Target, a DUF2891 family protein from Bacteroidota (possibly one domain of it): MKYYLAALLVTTSLCFSQQLTEVQAVALAKLPMKCLQQEYPNKLSQMLADSTELAGPKTLHPAFYGCFDWHSSVHGHWSLVYLLNRFPNLAGREEIINKLKINLSKENIAQEIAYLNKKPL

Starting nanobody: QVQLVESGGGPVEAGGSLRLSCAASGRTDSIDVMAWFRQAPGKEREFLSVLRLDTGSTSIADSVKGRFTMSRDPAKITVYLQMNGLKPEDTAVYYCAAADFYLAVLLKDKYFYDDWGQGTQVTVSS

In silico complex, binder last:
């Protein structure tokens, strides 16, 4: 019993002492940096009212078309923003910010909002 | 293109106040945010404050909160930095910046800003 409690305390201490390093942050950024501007493959899940609604992922989601689907695209953008805020000197900051500025432009975000208004919950 | 011109810098005694101005000209209809940064000798350019032109809302860095206030002229594309309780540590070149993009969590990062003024020197004597 005493040894199991001591082992439990040691494992929880080790978990809390681990921090995300900048090397790990650079590695974590690689996947979203690769996929945020890759339109295909894509899982575009929507109900089409008729053929006039047929369009490609980037046309429908000009900000969030990458990374397979809308949900993964949003998470990819969020993780890059998180890493930039957590690591002020993150290697590759300028490239990350430039990609975010392209995807999250005022025009693209306005079109994403217009898409949501056409497809009510 | 956008041109940004800072003014109002100069020498000031510790505890004093200055008001900096930044006037934007050129293609100003594309500006969404304007910001103040500063750069002390041998240091990186430091974010101080940002203002969104569409709402007038501002954000200010913790290091100067309570002493510095950002505002704008509602009739022009002109922003101000009111600096009170100045300290020798506030000695720096003060820069105005502008961008056509506003993701609030990233507005503190110098890489977001496309247009920069030439800067105005503020020197705080003890």

The site is mostly helical, mixing the target's hydrophobic V81, L84, I97 and L104 with its charged R93, E94, K101 and K106. The nanobody meets it mainly through CDR3, with D32 of CDR1 forming a salt bridge to target K106. Numbering runs sequentially along each chain, and edits are always in the binder. All structures and binding effects here are computed, not measured.

## Design 1: L106->A

L106 in CDR3 rests against target L84. Relative to the starting design, L106->A makes the predicted interaction neither stronger nor weaker. The alanine touches target I97, while binder L103 and V105 pick up target L100 and N85. Binder Y111 loses target R93 and I97, so gains and losses may cancel. The starting sequence remains the working design.

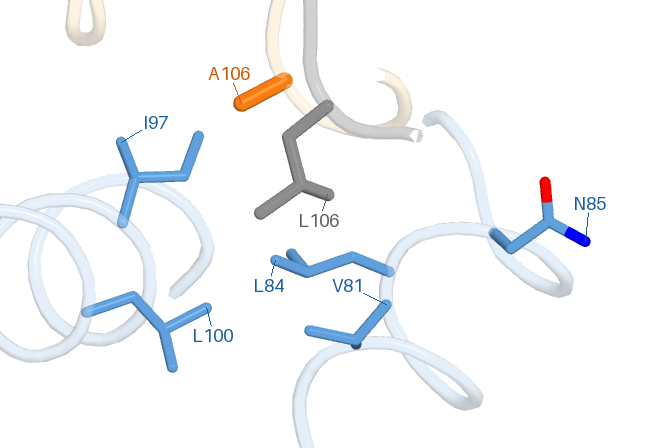
L106->A near target L84, I97 and L100, with the old side chain gray, the new one orange and target residues blue. Dashes in these pictures mark polar contacts in a single prediction; some don't hold up in repeat predictions, and the text doesn't count them.

## Design 2: D109->E

D109 in CDR3 forms a salt bridge with target R93 and lies against I97. D109->E produces looser predicted binding than the working design. The variant cannot be placed reliably. Since the charge is unchanged, the extra methylene may be a poor fit.

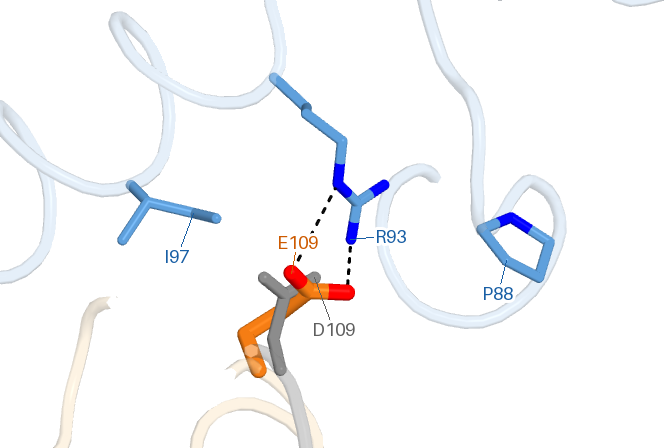
D109->E with target P88, R93 and I97.

## Design 3: F112->H

F112 in CDR3 leans on target K101 and hydrogen-bonds to it through the backbone. In the prediction, F112->H looks like a wash. Histidine only grazes target I97 and K101, and binder V105 loses target V81. The phenyl ring seems to add little, but the edit is not kept.

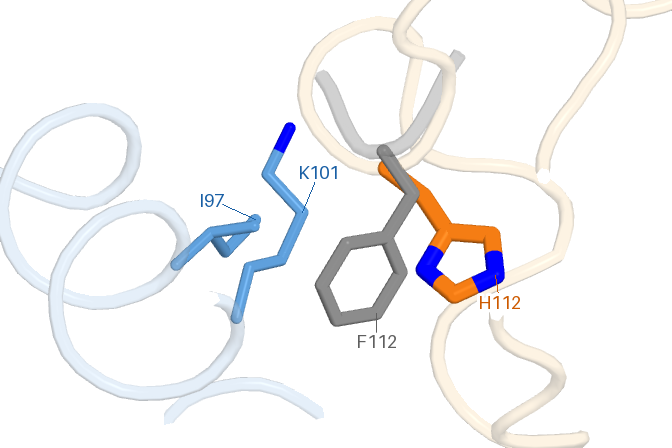
F112->H with target I97 and K101.

## Design 4: F112->E

Glutamate now replaces the ring that lies on target K101. Predicted affinity for F112->E is similar to the working design's. The backbone hydrogen bond survives, and binder V105 gains target N85. A main-chain bond needs no particular side chain, which may contribute to the tolerance here. F112 stays.

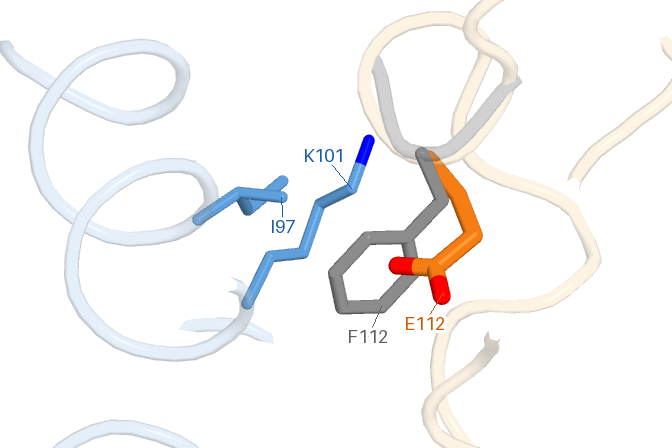
F112->E with target I97 and K101.

## Design 5: D109->F

An aromatic ring replaces the aspartate that meets target R93 and I97. Relative to the working design, D109->F weakens the predicted interaction. No dependable pose emerges. Phenylalanine cannot form the salt bridge and may be too bulky.

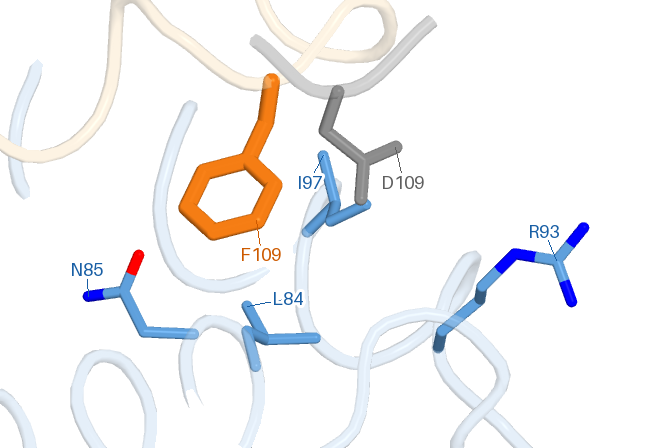
D109->F with target L84, N85, R93 and I97.

## Design 6: D109->Y

The same partner of target R93 becomes tyrosine. D109->Y gives looser computed binding than the working design. Its placement is uncertain too, and a hydroxyl apparently does not make a large ring acceptable.

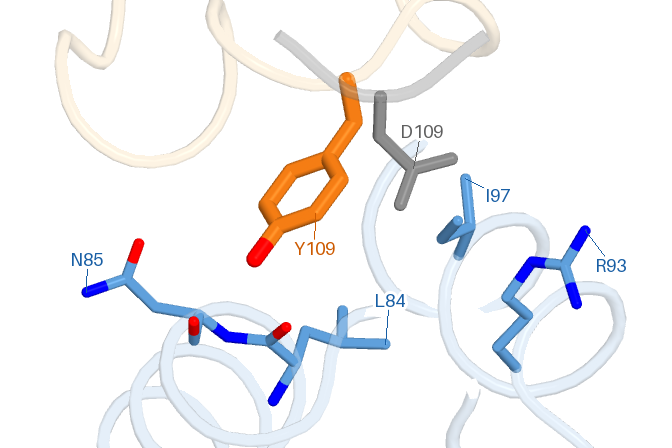
D109->Y with target L84, N85, R93 and I97.

## Design 7: Y102->E

Y102 in CDR3 has no lasting contact with the target. Y102->E looks like a step backward in the prediction. The complex is poorly defined, and contacts do not explain the loss. The tyrosine may help shape the loop.

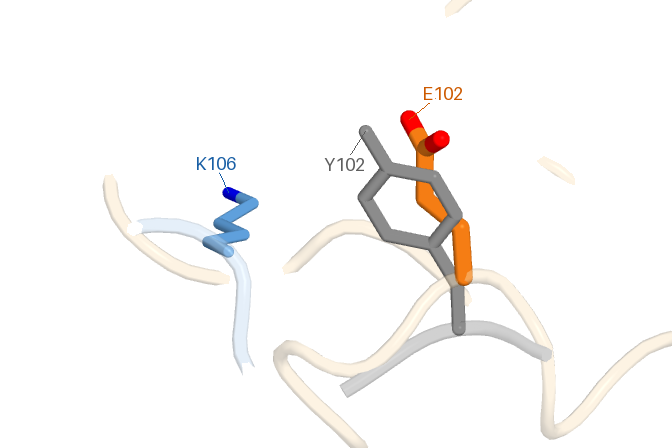
Y102->E with target K106.

## Design 8: Y111->M

Y111 in CDR3 lies across target R93, E94 and I97. Predicted affinity for Y111->M is lower than for the working design. No binding arrangement can be trusted. A flexible methionine probably cannot replace the broad, flat ring.

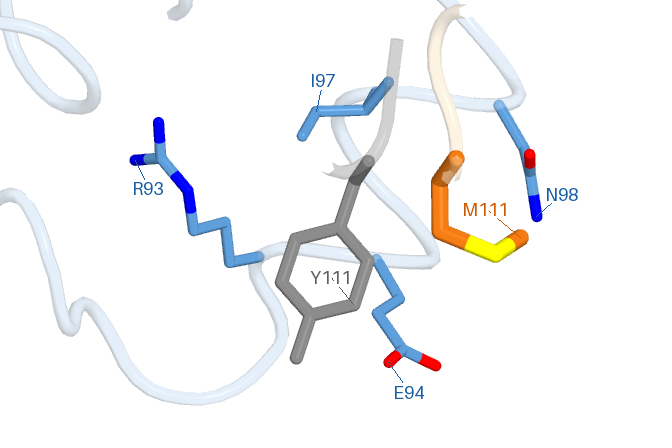
Y111->M with target R93, E94, I97 and N98.

## Design 9: D109->N

The aspartate against target R93 and I97 becomes its neutral amide. Relative to the working design, D109->N leaves the predicted interaction about as strong. The pose shifts, and asparagine hydrogen-bonds to the backbone of target L84. Binder Y102 and F112 gain target K106 and L84, while binder V105 and Y111 lose target V81 and E94. This rearrangement may offset the missing salt bridge. D109 stays.

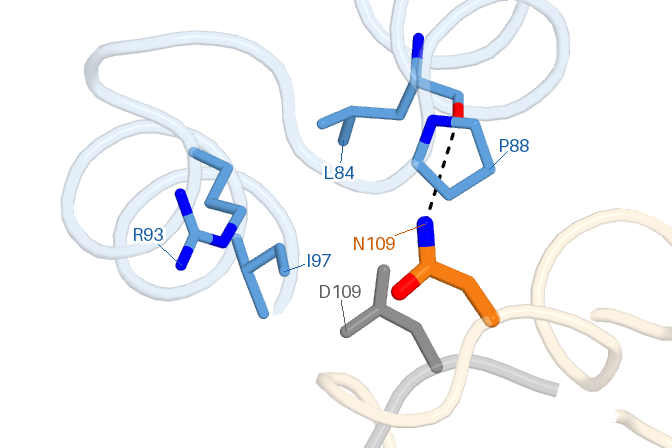
D109->N with target L84, P88, R93 and I97.

## Design 10: D54->S

D54 in CDR2 makes no consistent target contact. D54->S produces tighter predicted binding than the working design. Serine finds no steady partner either, and the salt bridge from binder D32 to target K106 disappears, so contacts do not account for the gain. The edit joins the working design.

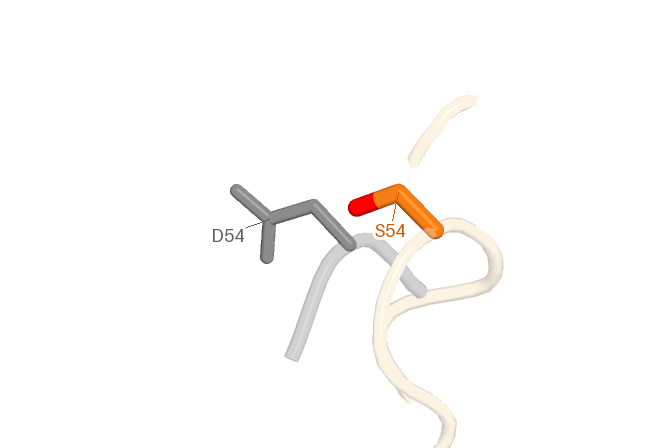
D54->S, with no target residue close enough to draw.

## Design 11: F101->V

In the working design, F101 of CDR3 covers target K101, L104, S105 and K106. As modelled, F101->V looks like a setback. Valine only brushes L104 and K106, probably because it is too short to span this patch. F101 stays.

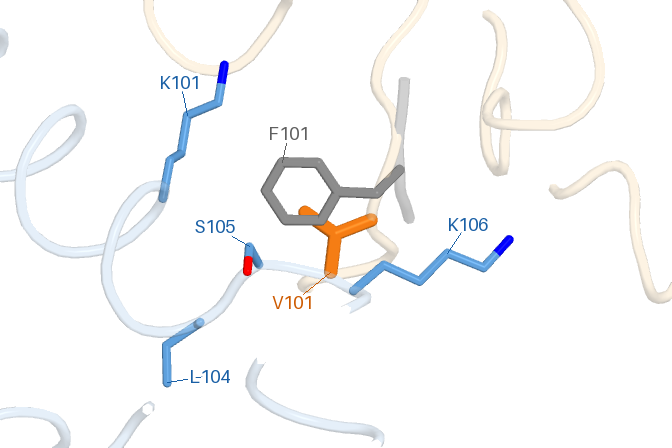
F101->V with target K101, L104, S105 and K106.

## Design 12: V105->G

V105 in CDR3 sits against target V81. Predicted affinity for V105->G is higher than for the working design. Glycine gives up that packing and forms a backbone hydrogen bond to target N85. Losing the side chain may let the loop approach or bend as this bond requires. The working design now carries D54->S and V105->G.

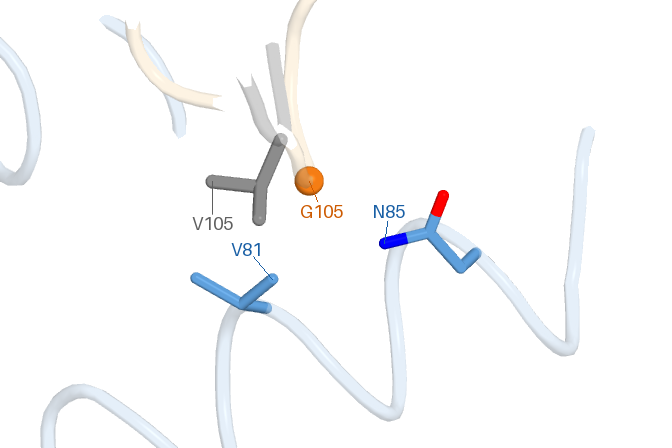
V105->G with target V81 and N85.

## Design 13: D109->L

D109 still pairs with target R93 and touches I97. Relative to the working design, D109->L makes the predicted interaction far weaker. The model gives no reliable pose. Leucine branches like aspartate but has no polar group, which suggests that shape alone is insufficient.

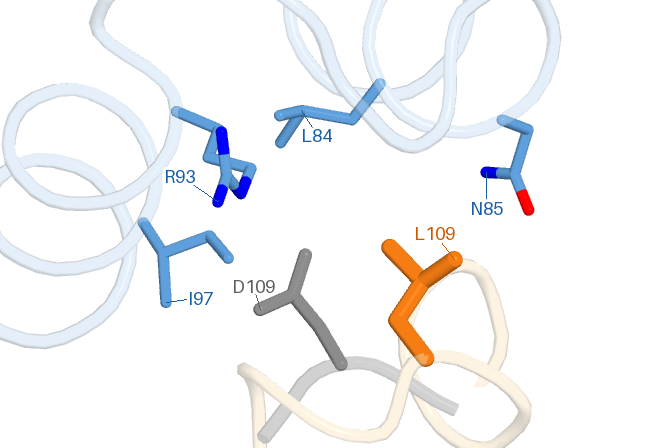
D109->L with target L84, N85, R93 and I97.

## Design 14: L106->R

Binder L106 now nestles against target V81 and L100. L106->R produces much looser predicted binding than the working design. Where the variant sits is unclear. Alanine was tolerated in the starting sequence, so the likely problem is a long, charged side chain in a hydrophobic patch.

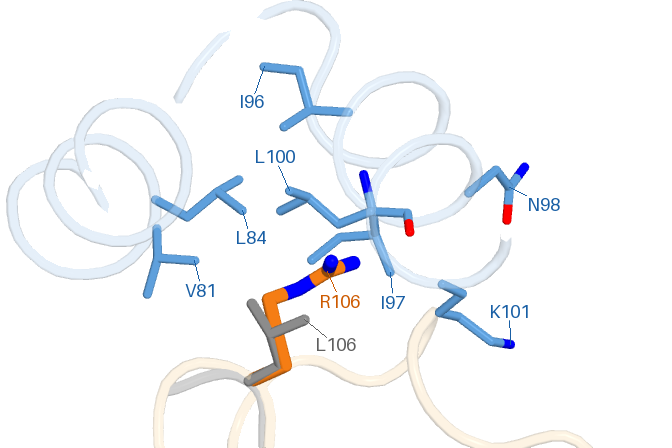
L106->R laid onto the earlier design's pose, with target V81, L84, I97 and L100.

## Design 15: D109->N

The amide again replaces the aspartate at target R93 and I97, now alongside S54 and G105. In this prediction, D109->N looks like a large step backward. No convincing pose is found. The shift seen in design 9 may no longer be available, a reminder that an edit's effect depends on the surrounding sequence.

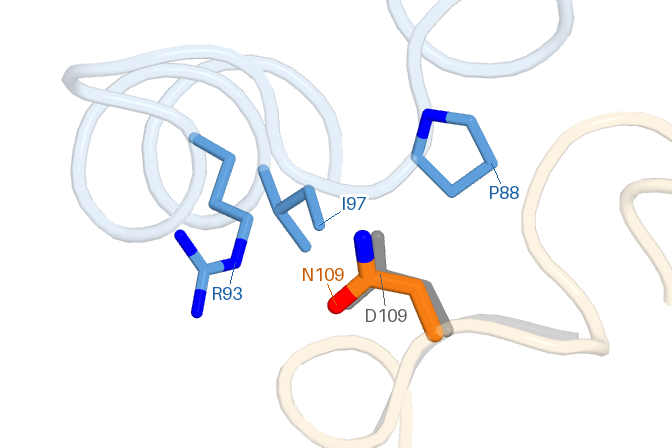
D109->N with target P88, R93 and I97.

## Design 16: Y111->N

Y111 covers target R93, E94 and I97, and here also makes a backbone hydrogen bond to K101. Predicted affinity for Y111->N is far below the working design's. Asparagine keeps only the contact with I97. As with methionine, losing the ring's broad surface is the likely cost.

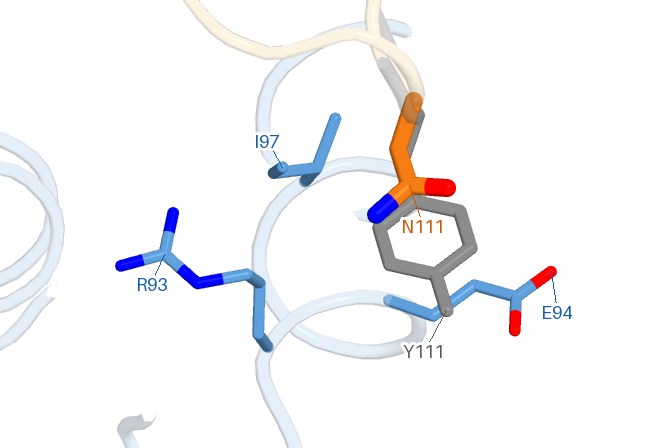
Y111->N with target R93, E94 and I97.

## Design 17: F101->Q

F101 now lies on target L104, S105 and K106. Relative to the working design, F101->Q strengthens the predicted interaction. Glutamine rests against target K101 and hydrogen-bonds to the backbone of K101 and L104. It seems to offer the reach valine lacks, plus an amide suited to exposed main chain at a helix end. The edit is kept.

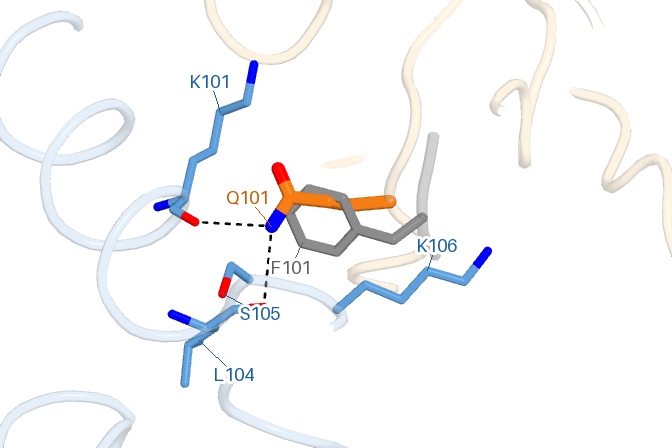
F101->Q with target K101, L104, S105 and K106.

## The resulting nanobody

The best design combines D54->S, V105->G and F101->Q: QVQLVESGGGPVEAGGSLRLSCAASGRTDSIDVMAWFRQAPGKEREFLSVLRLSTGSTSIADSVKGRFTMSRDPAKITVYLQMNGLKPEDTAVYYCAAADQYLAGLLKDKYFYDDWGQGTQVTVSS

It is predicted to bind far better than the start, with moderate confidence in the modelled interface. The salt bridge from binder D32 to target K106 is present again.

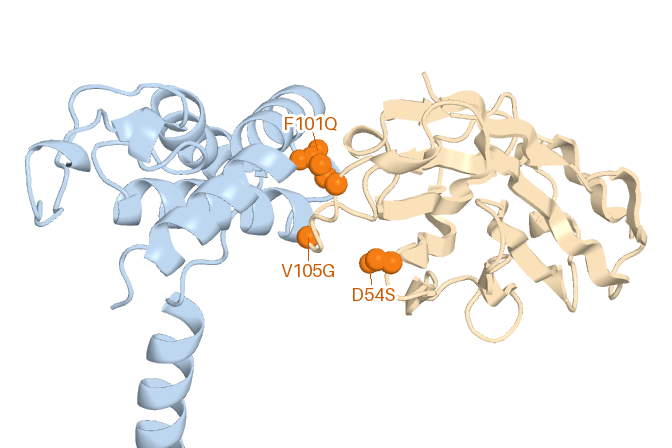
The final complex, with the target pale blue, the binder pale orange and side chains that differ from the start as orange spheres.

## What this target wants

The predictions favor an interface carried by CDR3, with aspartate at binder position 109 paired to target R93 and tyrosine at 111 spread over target R93, E94 and I97. They favor glutamine at 101 to reach the target backbone, and glycine at 105 for a main-chain bond to target N85. Binder L103 and L106 cover target L104 and L100, while binder D32 and D114 pair with target K106 and K101, though positions 103, 32 and 114 were never edited. Serine is preferred to aspartate at 54 for unclear reasons, and 112 tolerates histidine or glutamate in the starting sequence.

At 109, the predictions argue against longer, aromatic or hydrophobic residues, and against asparagine once S54 and G105 are present. They also disfavor methionine or asparagine at 111, valine at 101, glutamate at 102 and arginine at 106.